# Sequence Changes in an Antibody Fv Modelled Against a Tfx Family DNA-Binding Protein

The target was a Tfx family DNA-binding protein, possibly represented by only one of its domains. The binder was an antibody Fv, the paired variable domains of a heavy and a light chain. Whether each sequence change helped or hurt was inferred from how a structure prediction model judged the interface; neither the structures nor the outcomes were measured.

Target sequence: MNLFLTPKQLEILKLRHDGKTQREIAMLLGTTRENVSIVEKRARENVRKAKKTLDAYERIMAVEINLRGINDVVKIPKAVFKEADAISIKVAHSATDILELIESHIEEHGRAPEKAFVLKSGAIIFE

Starting design: VH: EVQLQQSGPELVKPGASVKVSCKASGYTFTNGRMYWVKQNHGESLEWIAYIKSRSDETFYNQKFQGKATVTLDKSSSTAFMHLNSLTSEDSAVYYCARLLLALAFWGQGTLVTVSA VL: QAVVTQESALTTSPGETVTLTCRSSTGSERALTNANWVQEKPDHLFSGLIGVMGSRVPGVPARFSGSLTGDKAVLTITGAQTEDEAIYFCALQYNTHLVFGGGTKLTVL

Predicted complex (target, then binder):
């Protein structure tokens, strides 16, 4: 199986998910805790990079909606539904789900979102 | 029509506990945050805690840490606040309020009176 | 600990424009931009007016608007009406912590 994770990286992440400590994993695998820590760190970095890569690819395939003309963030869900309907994509979120995503965006970035991406799955990503 | 219906007034003795309920209707309960607010002597408002309805993650004002515990029952669309070890300083009106972009909808308040 | 400061009382007349202010002791622009404005009418009747980024709660009359002016959040009532007589609270969020101002009692004569 061709993965970004090596077999050892995958095994360590599984053991961590199952509740094993790095020290316990070191004993099970016949290595040092320090080596388990290094391998786990690299494994988690690889997972993060793979997720970012998939997100970037899905945005290329997405329909972009310009939000800059919308002065009131409460009106964004209606605009998203209108544009998604125009391309026959069913949005996977209710209006209030979209408002919650907008609120999270404002909390994270300190400003209203300027773009929305409607994925083929119907998911919404704000920028 | 969004509504937050709180449980009725409580008259209790020092050292007792109370559990205030806040039943939500007219919206998707799993969205937004449920805030709990204390109104002292009909004047000042003080934030107690909030709970994120989707994740159940809770956040407390340090002043009320150990005093208040907030929870949700998603099957009944009801938020709860438990106050323990009550003293006369806990006598107040307590509100639940829903935040989604704004603290738009508030319960009617629950009067808690702590009297010997 | 942050302190949120409002005028204690204001008086206006029907048809006039009145402004209520909300100051942060920390001066946080993010907190002020996202100020929550809440109205308390008699008998503990609370409702929200304005939220994050000055957004108006659906159903709130258009005469209510929220803005940031210099170092303070501002609630403006354009063409005040007699039913606008109430106490108005500002609430500012600092990370996870919410702090209420003392409230402004607005009298409409």
């Amino acid at each position: 199986m061709n993965l970004f994770l090596t077999p050892k990286q995958l095994e360590i992440l599984k053991l961590r998910h199952d509740g094993k400590t790095q020290r316990e994993i070191a004993m099970l695998l016949g290595t040092t805790r320090e080596n388990v820590s290094i391998v786990e760190k690299r494994a988690r970095e690889n997972v993060r990079k793979a997720k970012k890569t998939l997100d970037a690819y899905e945005r290329i395939m997405a329909v972009e909606i310009n939000l800059r003309g919308i002065n009131d963030v409460v009106k964004i869900p209606k605009a998203v539904f209108k544009e998604a309907d125009a391309i026959s994509i069913k949005v996977a979120h209710s209006a209030t789900d979209i408002l919650e995503l907008i609120e999270s965006h404002i909390e994270e970035h300190g400003r209203a979102p300027e773009k929305a991406f409607v994925l083929k799955s119907g998911a919404i990503i704000f920028e | 029509e969004v509504q937050l219906q709180q449980s009725g007034p409580e008259l209790v003795k020092p050292g007792a506990s109370v559990k205030v309920s806040c039943k939500a209707s007219g919206y998707t309960f799993t969205n937004g945050r449920m805030y709990w607010v204390k109104q002292n002597h009909g004047e000042s408002l003080e934030w107690i805690a909030y709970i994120k309805s989707r994740s159940d993650e809770t956040f407390y004002n340090q002043k009320f840490q150990g005093k208040a515990t907030v929870t949700l029952d998603k099957s009944s669309s009801t938020a709860f606040m438990h106050l323990n070890s009550l003293t006369s300083e806990d006598s107040a009106v307590y509100y639940c309020a829903r935040l989604l972009l704004a603290l738009a909808f508030w319960g009617q308040g629950t009067l808690v009176t702590v009297s010997a | 600990q942050a302190v949120v400061t409002q005028e204690s009382a204001l008086t206006t007349s029907p048809g006039e424009t009145v402004t209520l202010t909300c100051r942060s002791s920390t001066g946080s622009e993010r907190a002020l931009t996202n100020a929550n404005w809440v109205q308390e009418k008699p008998d503990h009747l609370f409702s929200g007016l304005i939220g994050v980024m000055g957004s108006r709660v659906p159903g709130v009359p258009a005469r209510f608007s929220g803005s940031l002016t210099g170092d303070k959040a501002v609630l403006t009532i354009t063409g005040a009406q007699t039913e606008d007589e109430a106490i108005y609270f500002c609430a500012l969020q600092y990370n996870t912590h919410l702090v209420f101002g003392g409230g402004t009692k607005l009298t409409v004569l």

Binder residues carry the prefix H: or L: for their chain, and residues without a prefix belong to the target. Numbering ran sequentially along each chain, not by an antibody scheme.

In the starting design, the heavy chain sat over a strongly acidic, largely helical surface. H:Asn31 hydrogen-bonded to Thr96 and Asp97 and also packed against Thr96, while the backbone of H:Gly32 hydrogen-bonded to Glu100. H:Arg33 formed a salt bridge with Glu107, and H:Arg54 formed salt bridges with Asp97 and Glu100. In the third heavy-chain loop, H:Leu100 packed against Thr96, Leu99 and Glu100. Its neighbour H:Leu101 packed against Leu99 and Glu103 and made a backbone hydrogen bond to Glu103. The light chain contributed less: the side chain of L:Arg30 hydrogen-bonded to the backbone of Glu107, and L:Met53 packed against Ile106.

Each step below was compared with the best design so far, called the reference.

## 1. H:p.Gly32Pro

The first mutation lay in the first heavy-chain loop (CDR-H1), where the backbone of H:Gly32 hydrogen-bonded to Glu100. Proline has a rigid ring and a backbone less able to hydrogen-bond.

The variant was expected to be a weaker binder, so the starting design remained the reference. The model gave no reliable placement for H:Pro32, and its new contacts could not be read. Loss of the backbone hydrogen bond was a plausible reason, but it could not be confirmed.

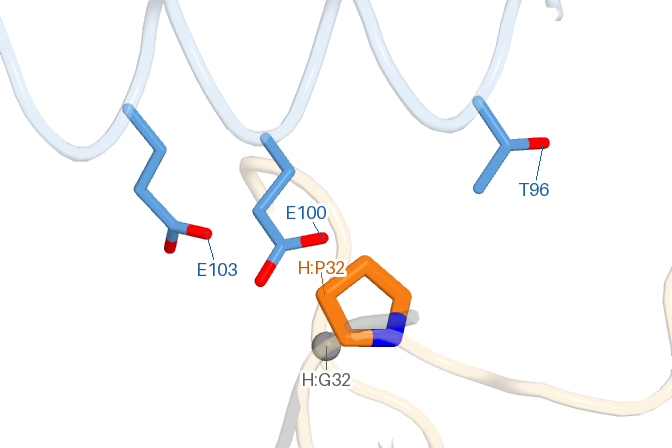
Close-up of H:p.Gly32Pro, with the old side chain in gray, the new one in orange, and target residues Thr96, Glu100 and Glu103 in blue. In every panel, a dashed line is a polar contact in that particular model; the text goes by what most predictions agree on, which may be fewer bonds.

## 2. H:p.Asn31Gln

H:Asn31, also in CDR-H1, hydrogen-bonded to Thr96 and Asp97 and packed against Thr96. Glutamine kept the amide group but placed it on a side chain one carbon longer.

This mutation was predicted to impair binding, and the reference did not change. Again the model was too unsure of the pose for contacts to be assigned to the new residue. Since the chemical group was the same, the added length was the likelier source of trouble.

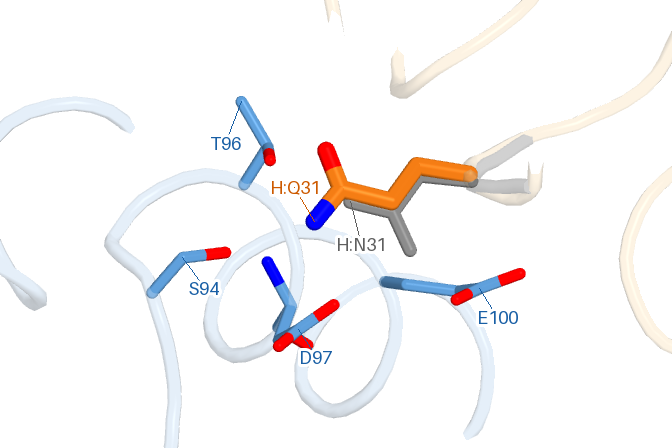
Close-up of H:p.Asn31Gln, with the variant laid onto the earlier design's pose and target residues Ser94, Thr96, Asp97 and Glu100 drawn.

## 3. H:p.Leu99Lys

H:Leu99 opened the run of three leucines in the third heavy-chain loop (CDR-H3). It made only a marginal contact with Glu103. Lysine replaced this greasy side chain with a long, positively charged one.

Computed binding went up, and the lysine variant became the new reference. H:Lys99 formed salt bridges with Glu103 and Glu107. Elsewhere, L:Arg30 shifted its hydrogen bond from the backbone of Glu107 to that of Glu108, L:Gln93 came to pack against Glu107, and H:Asn31 lost its hydrogen bond to Asp97. The gain probably came from placing a positive charge among acidic residues where leucine had done little.

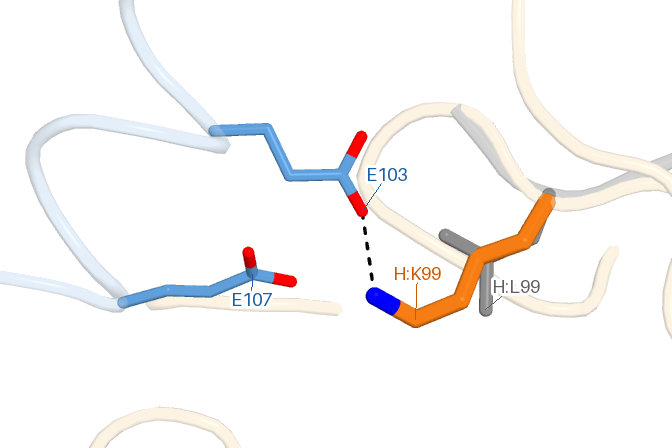
Close-up of H:p.Leu99Lys, with target residues Glu103 and Glu107 drawn.

## 4. H:p.Gly32Pro

The proline mutation from the first step was tried again, now with H:Lys99 in place. As before, H:Gly32 offered Glu100 a backbone hydrogen bond.

This time the modelled interaction was about as strong as the reference, which was kept. H:Pro32 lost the hydrogen bond and only grazed Thr96 and Glu100. H:Arg33 gained packing against Glu103, but H:Asn31 no longer packed against Thr96, H:Lys99 lost its salt bridge with Glu107, and L:Gln93 lost its packing there. These shifts did not explain why proline was better tolerated than before; the cost of losing the backbone bond may depend on the surrounding sequence.

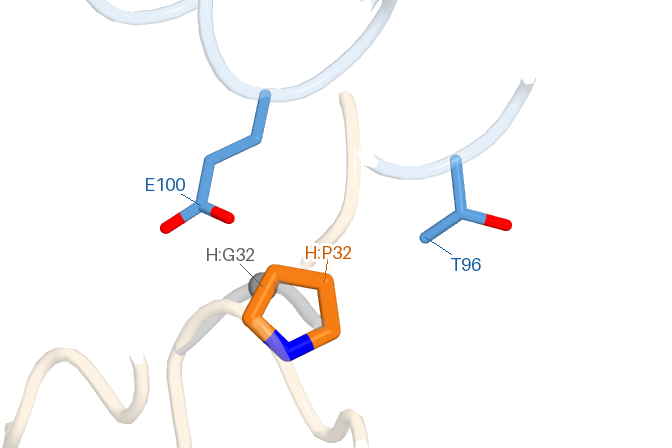
Close-up of H:p.Gly32Pro in the later background, with the old binder laid onto the new pose and target residues Thr96 and Glu100 drawn.

## 5. H:p.Leu100Gly

H:Leu100, in the middle of CDR-H3, packed against Thr96, Leu99 and Glu100. Glycine removed the whole side chain.

The variant was expected to be a much weaker binder, and the reference stood. No dependable pose was obtained for H:Gly100, so the contacts themselves could not be compared. The simplest inference was that the interface lost a nonpolar side chain that had covered Leu99 and its neighbours.

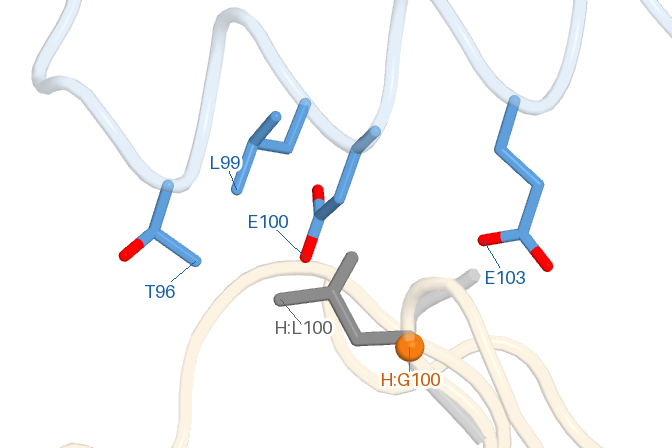
Close-up of H:p.Leu100Gly, with the variant laid onto the earlier design's pose and target residues Thr96, Leu99, Glu100 and Glu103 drawn.

## 6. L:p.Gln93Arg

L:Gln93, in the third light-chain loop (CDR-L3), packed against Glu107 but carried no charge. Arginine was longer and positive.

The mutation was predicted to improve binding, and it was carried forward into a new reference. L:Arg93 kept the packing against Glu107 and added a salt bridge to it. The likely reason was charge: an acidic residue that had faced a neutral amide now had an oppositely charged partner.

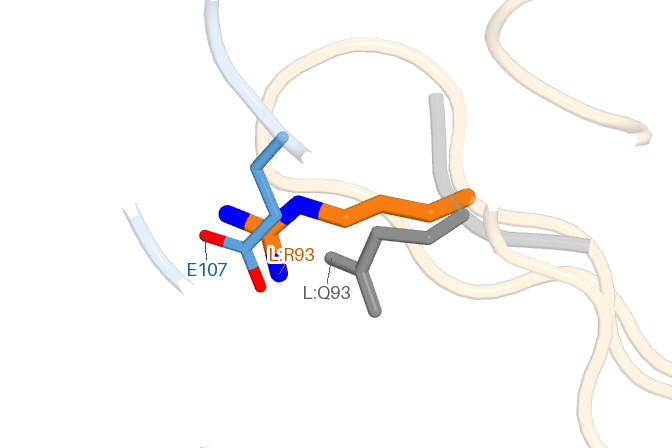
Close-up of L:p.Gln93Arg, with target residue Glu107 drawn.

## 7. H:p.Gly32Arg

At H:Gly32, whose backbone still hydrogen-bonded to Glu100, arginine introduced a long, charged side chain beside several acidic residues.

Computed binding went down, leaving the reference as it was. H:Arg32 did form salt bridges with Asp97 and Glu100. In exchange, H:Asn31 lost its hydrogen bond to Thr96 and its packing there, and H:Arg54 lost its salt bridge with Glu100. The new charge thus seemed to displace existing contacts instead of simply adding to them, which probably made the exchange unfavourable.

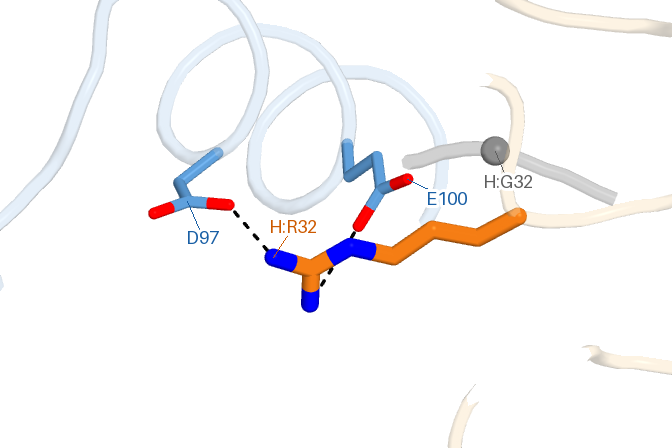
Close-up of H:p.Gly32Arg, with target residues Asp97 and Glu100 drawn.

## 8. H:p.Leu100Phe

Phenylalanine was placed at H:Leu100, which packed against Thr96, Leu99 and Glu100. The mutation kept the position nonpolar but made it larger and aromatic.

The modelled interaction became weaker, and leucine was retained in the reference. H:Phe100 packed against the same three residues, so the list of contacts did not account for the loss. A poorer fit of the bulky ring was a reasonable guess, but no more than that.

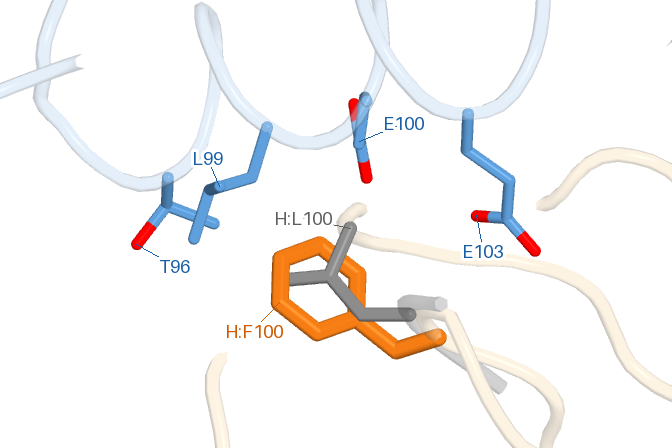
Close-up of H:p.Leu100Phe, with target residues Thr96, Leu99, Glu100 and Glu103 drawn.

## 9. H:p.Arg33Leu

H:Arg33, in CDR-H1, formed a salt bridge with Glu107. Leucine was shorter and uncharged.

A large drop in binding was predicted, and the reference was unchanged. H:Leu33 made only slight contact with Glu103 and Glu107. H:Asn31 regained a hydrogen bond to Asp97, but the backbone bond of H:Gly32 to Glu100, the bond of L:Arg30 to the backbone of Glu108, and the packing of L:Asn34 against Glu107 all disappeared. The loss of a positive charge facing Glu107 was the most direct explanation.

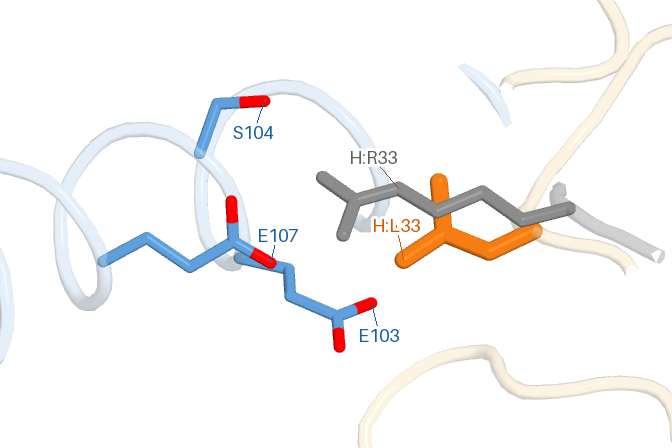
Close-up of H:p.Arg33Leu, with target residues Glu103, Ser104 and Glu107 drawn.

## 10. L:p.Asn34Arg

L:Asn34, in the first light-chain loop (CDR-L1), packed against Glu107. Arginine brought a positive charge and much more bulk to the position.

The variant was expected to be a far weaker binder, so asparagine stayed in the reference. L:Arg34 packed against Ile106 instead of Glu107 and formed no salt bridge. H:Arg54 also lost its salt bridge with Glu100. The side chain was probably too large for this position, and its charge found no acidic partner.

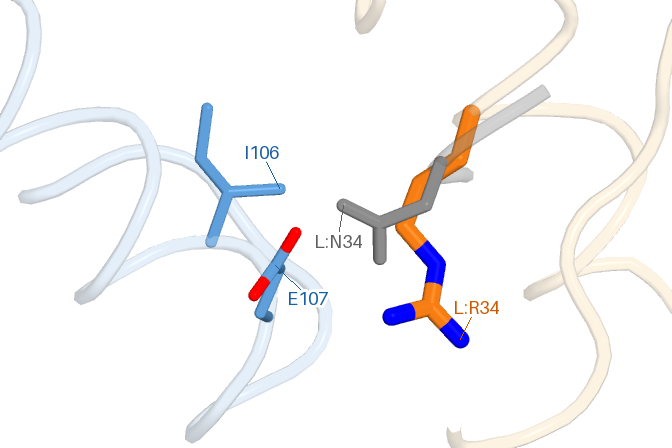
Close-up of L:p.Asn34Arg, with target residues Ile106 and Glu107 drawn.

## 11. H:p.Arg54Ala

H:Arg54, in the second heavy-chain loop (CDR-H2), formed salt bridges with Asp97 and Glu100. Alanine removed both the charge and most of the side chain.

Predicted binding was essentially level with the reference, which was not replaced. H:Ala54 made no lasting contact with the target, yet the loss of two salt bridges carried no clear penalty. These bridges probably added little net strength in the model.

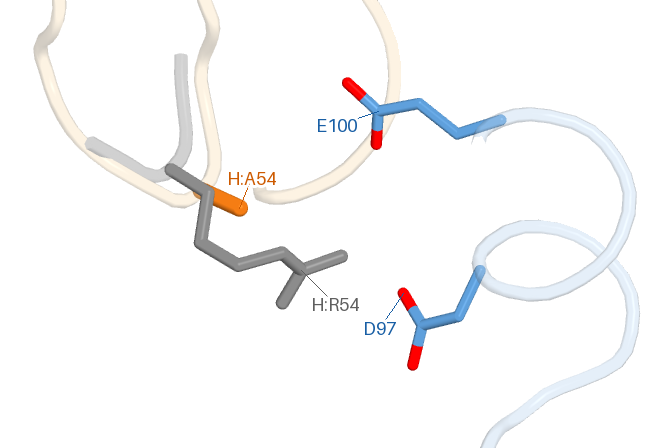
Close-up of H:p.Arg54Ala, with target residues Asp97 and Glu100 drawn.

## 12. L:p.Asn34Lys

A second positively charged residue was tested at L:Asn34, which packed against Glu107 in the reference. Lysine was long like arginine, but slimmer.

Computed binding fell sharply, and the reference was kept. L:Lys34 packed against both Ile106 and Glu107, and its side chain hydrogen-bonded to the backbone of Glu107. On paper these contacts were richer than those of asparagine, so they did not explain the result. As with arginine, the size of the side chain was a possible cause.

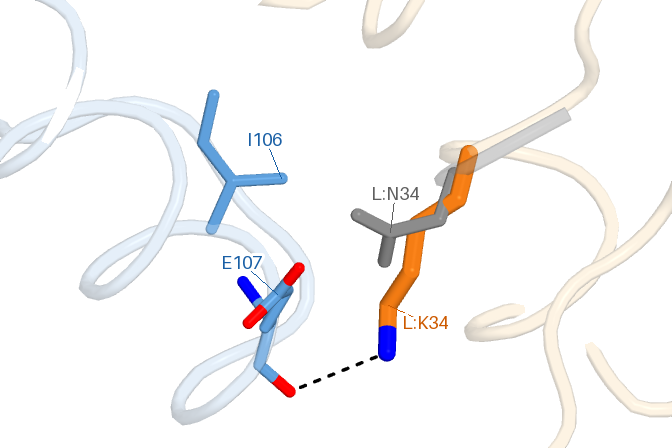
Close-up of L:p.Asn34Lys, with target residues Ile106 and Glu107 drawn.

## 13. H:p.Phe29Leu

H:Phe29 lay in CDR-H1, close in sequence to H:Asn31, but had no consistent contact with the target. Leucine kept the position nonpolar while removing the aromatic ring.

The mutation was predicted to improve binding, and the leucine variant became the reference. H:Leu29 did not touch the target consistently either. Elsewhere, H:Asn31 gained a hydrogen bond to Asp97 and H:Leu101 gained packing against Leu99, while L:Asn34 lost its packing against Glu107. Any benefit was therefore indirect, perhaps through a small adjustment of the loop, although the contacts could not establish this.

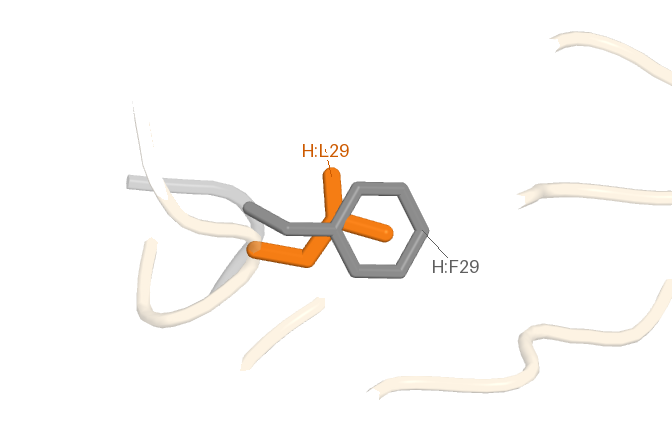
Close-up of H:p.Phe29Leu, where no target residue is close enough to be drawn.

## 14. H:p.Asn31Phe

In the new reference, H:Asn31 hydrogen-bonded to both Thr96 and Asp97 and packed against Thr96. Phenylalanine replaced its small polar side chain with a large aromatic one.

Weaker binding was predicted, and asparagine was retained. H:Phe31 still packed against Thr96 but lost both hydrogen bonds. L:Asn34 regained packing against Glu107, and L:Met53 packed against Val73. These additions evidently did not compensate, probably because a nonpolar ring could not replace the polar contacts.

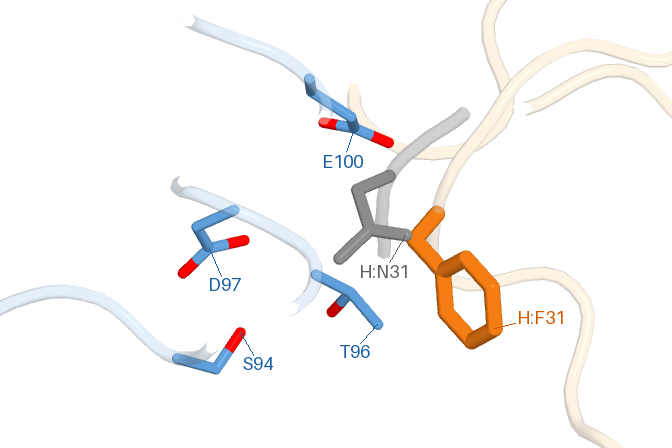
Close-up of H:p.Asn31Phe, with target residues Ser94, Thr96, Asp97 and Glu100 drawn.

## 15. H:p.Leu100Arg

H:Leu100 still packed against Thr96, Leu99 and Glu100. Arginine exchanged this nonpolar side chain for a charged one near several acidic residues.

The variant was expected to bind much more weakly, and the reference remained in place. H:Arg100 packed only against Thr96 and formed no salt bridge, while H:Leu101 lost its packing against Leu99. H:Arg33 gained packing against Glu103 and a hydrogen bond to Ser104, and H:Lys99 gained a salt bridge with Glu107. The likely problem was a charged group occupying a position that had provided nonpolar cover for Leu99.

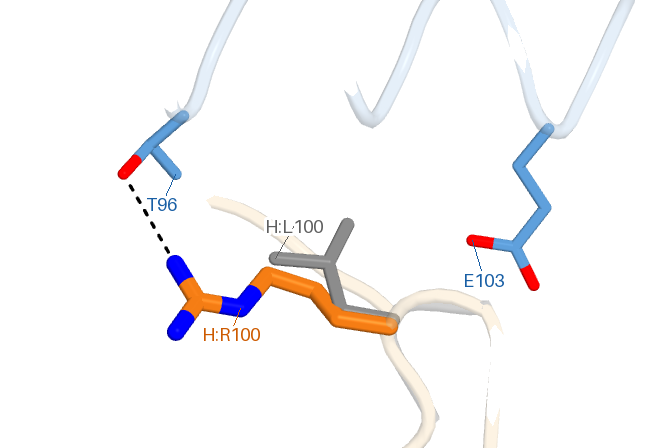
Close-up of H:p.Leu100Arg, with the old binder laid onto the new pose and target residues Thr96 and Glu103 drawn.

## 16. H:p.Arg54Ser

H:Arg54 again formed salt bridges with Asp97 and Glu100. Serine was small and polar, with no charge.

The modelled interaction was neither clearly stronger nor clearly weaker, and the reference was retained. H:Ser54 made only a faint contact with Glu100. As with alanine, losing the charge had no evident cost, which suggested that the arginine contributed little overall.

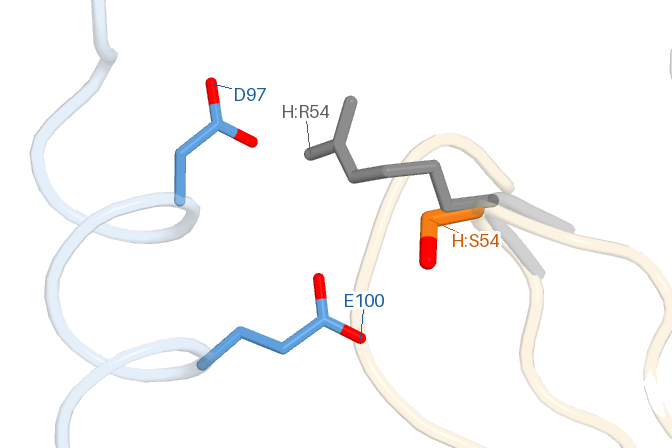
Close-up of H:p.Arg54Ser, with target residues Asp97 and Glu100 drawn.

## The final design

The best design overall was the reference established by H:p.Phe29Leu. It combined H:p.Leu99Lys + L:p.Gln93Arg + H:p.Phe29Leu and was expected to be a far stronger binder than the starting design. Confidence in its modelled interface was moderate.

Final design: VH: EVQLQQSGPELVKPGASVKVSCKASGYTLTNGRMYWVKQNHGESLEWIAYIKSRSDETFYNQKFQGKATVTLDKSSSTAFMHLNSLTSEDSAVYYCARKLLALAFWGQGTLVTVSA VL: QAVVTQESALTTSPGETVTLTCRSSTGSERALTNANWVQEKPDHLFSGLIGVMGSRVPGVPARFSGSLTGDKAVLTITGAQTEDEAIYFCALRYNTHLVFGGGTKLTVL

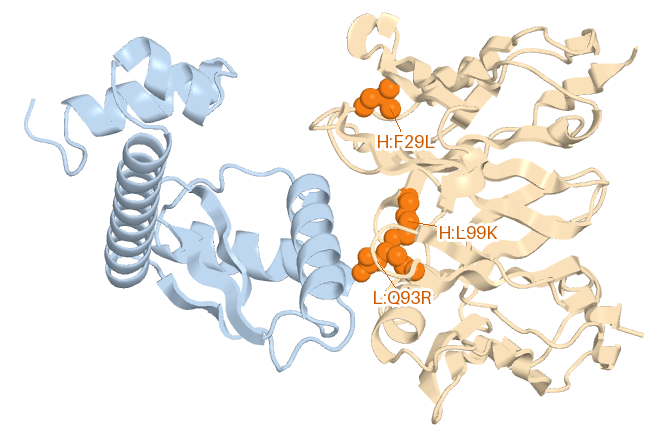
The whole final complex, with the target in pale blue, the binder in pale orange, and the side chains that differ from the starting design shown as orange spheres.

## What this target wants from a binder

The predictions favored positive charge directed at the acidic residues Glu103 and Glu107. H:Lys99 and L:Arg93 each improved computed binding when introduced alone, and replacing H:Arg33 with leucine was strongly unfavourable. Positive charge was not useful everywhere, however. Arginine at H:32 formed salt bridges but disturbed its neighbours, and either arginine or lysine at L:34 was predicted to weaken binding greatly. Asparagine was the best residue tested there, and long side chains are best avoided.

The middle of CDR-H3 called for a nonpolar side chain of moderate size. At H:100, leucine was favored over glycine, phenylalanine and arginine, with phenylalanine the least damaging of the three. At H:31, a short polar side chain was favored: asparagine outperformed both the longer glutamine and the aromatic phenylalanine.

Other positions support looser advice. H:Gly32 is best kept, since arginine was unfavourable and proline ranged from harmful to neutral depending on the background. H:Arg54 appeared dispensable despite its salt bridges, as both alanine and serine left predicted binding about level. Leucine at H:29 was favored over phenylalanine without touching the target, for reasons that remain uncertain. Overall, the predictions favored charge where an acidic partner was available, a well-fitted nonpolar residue at H:100, and caution about judging a mutation by its number of contacts alone.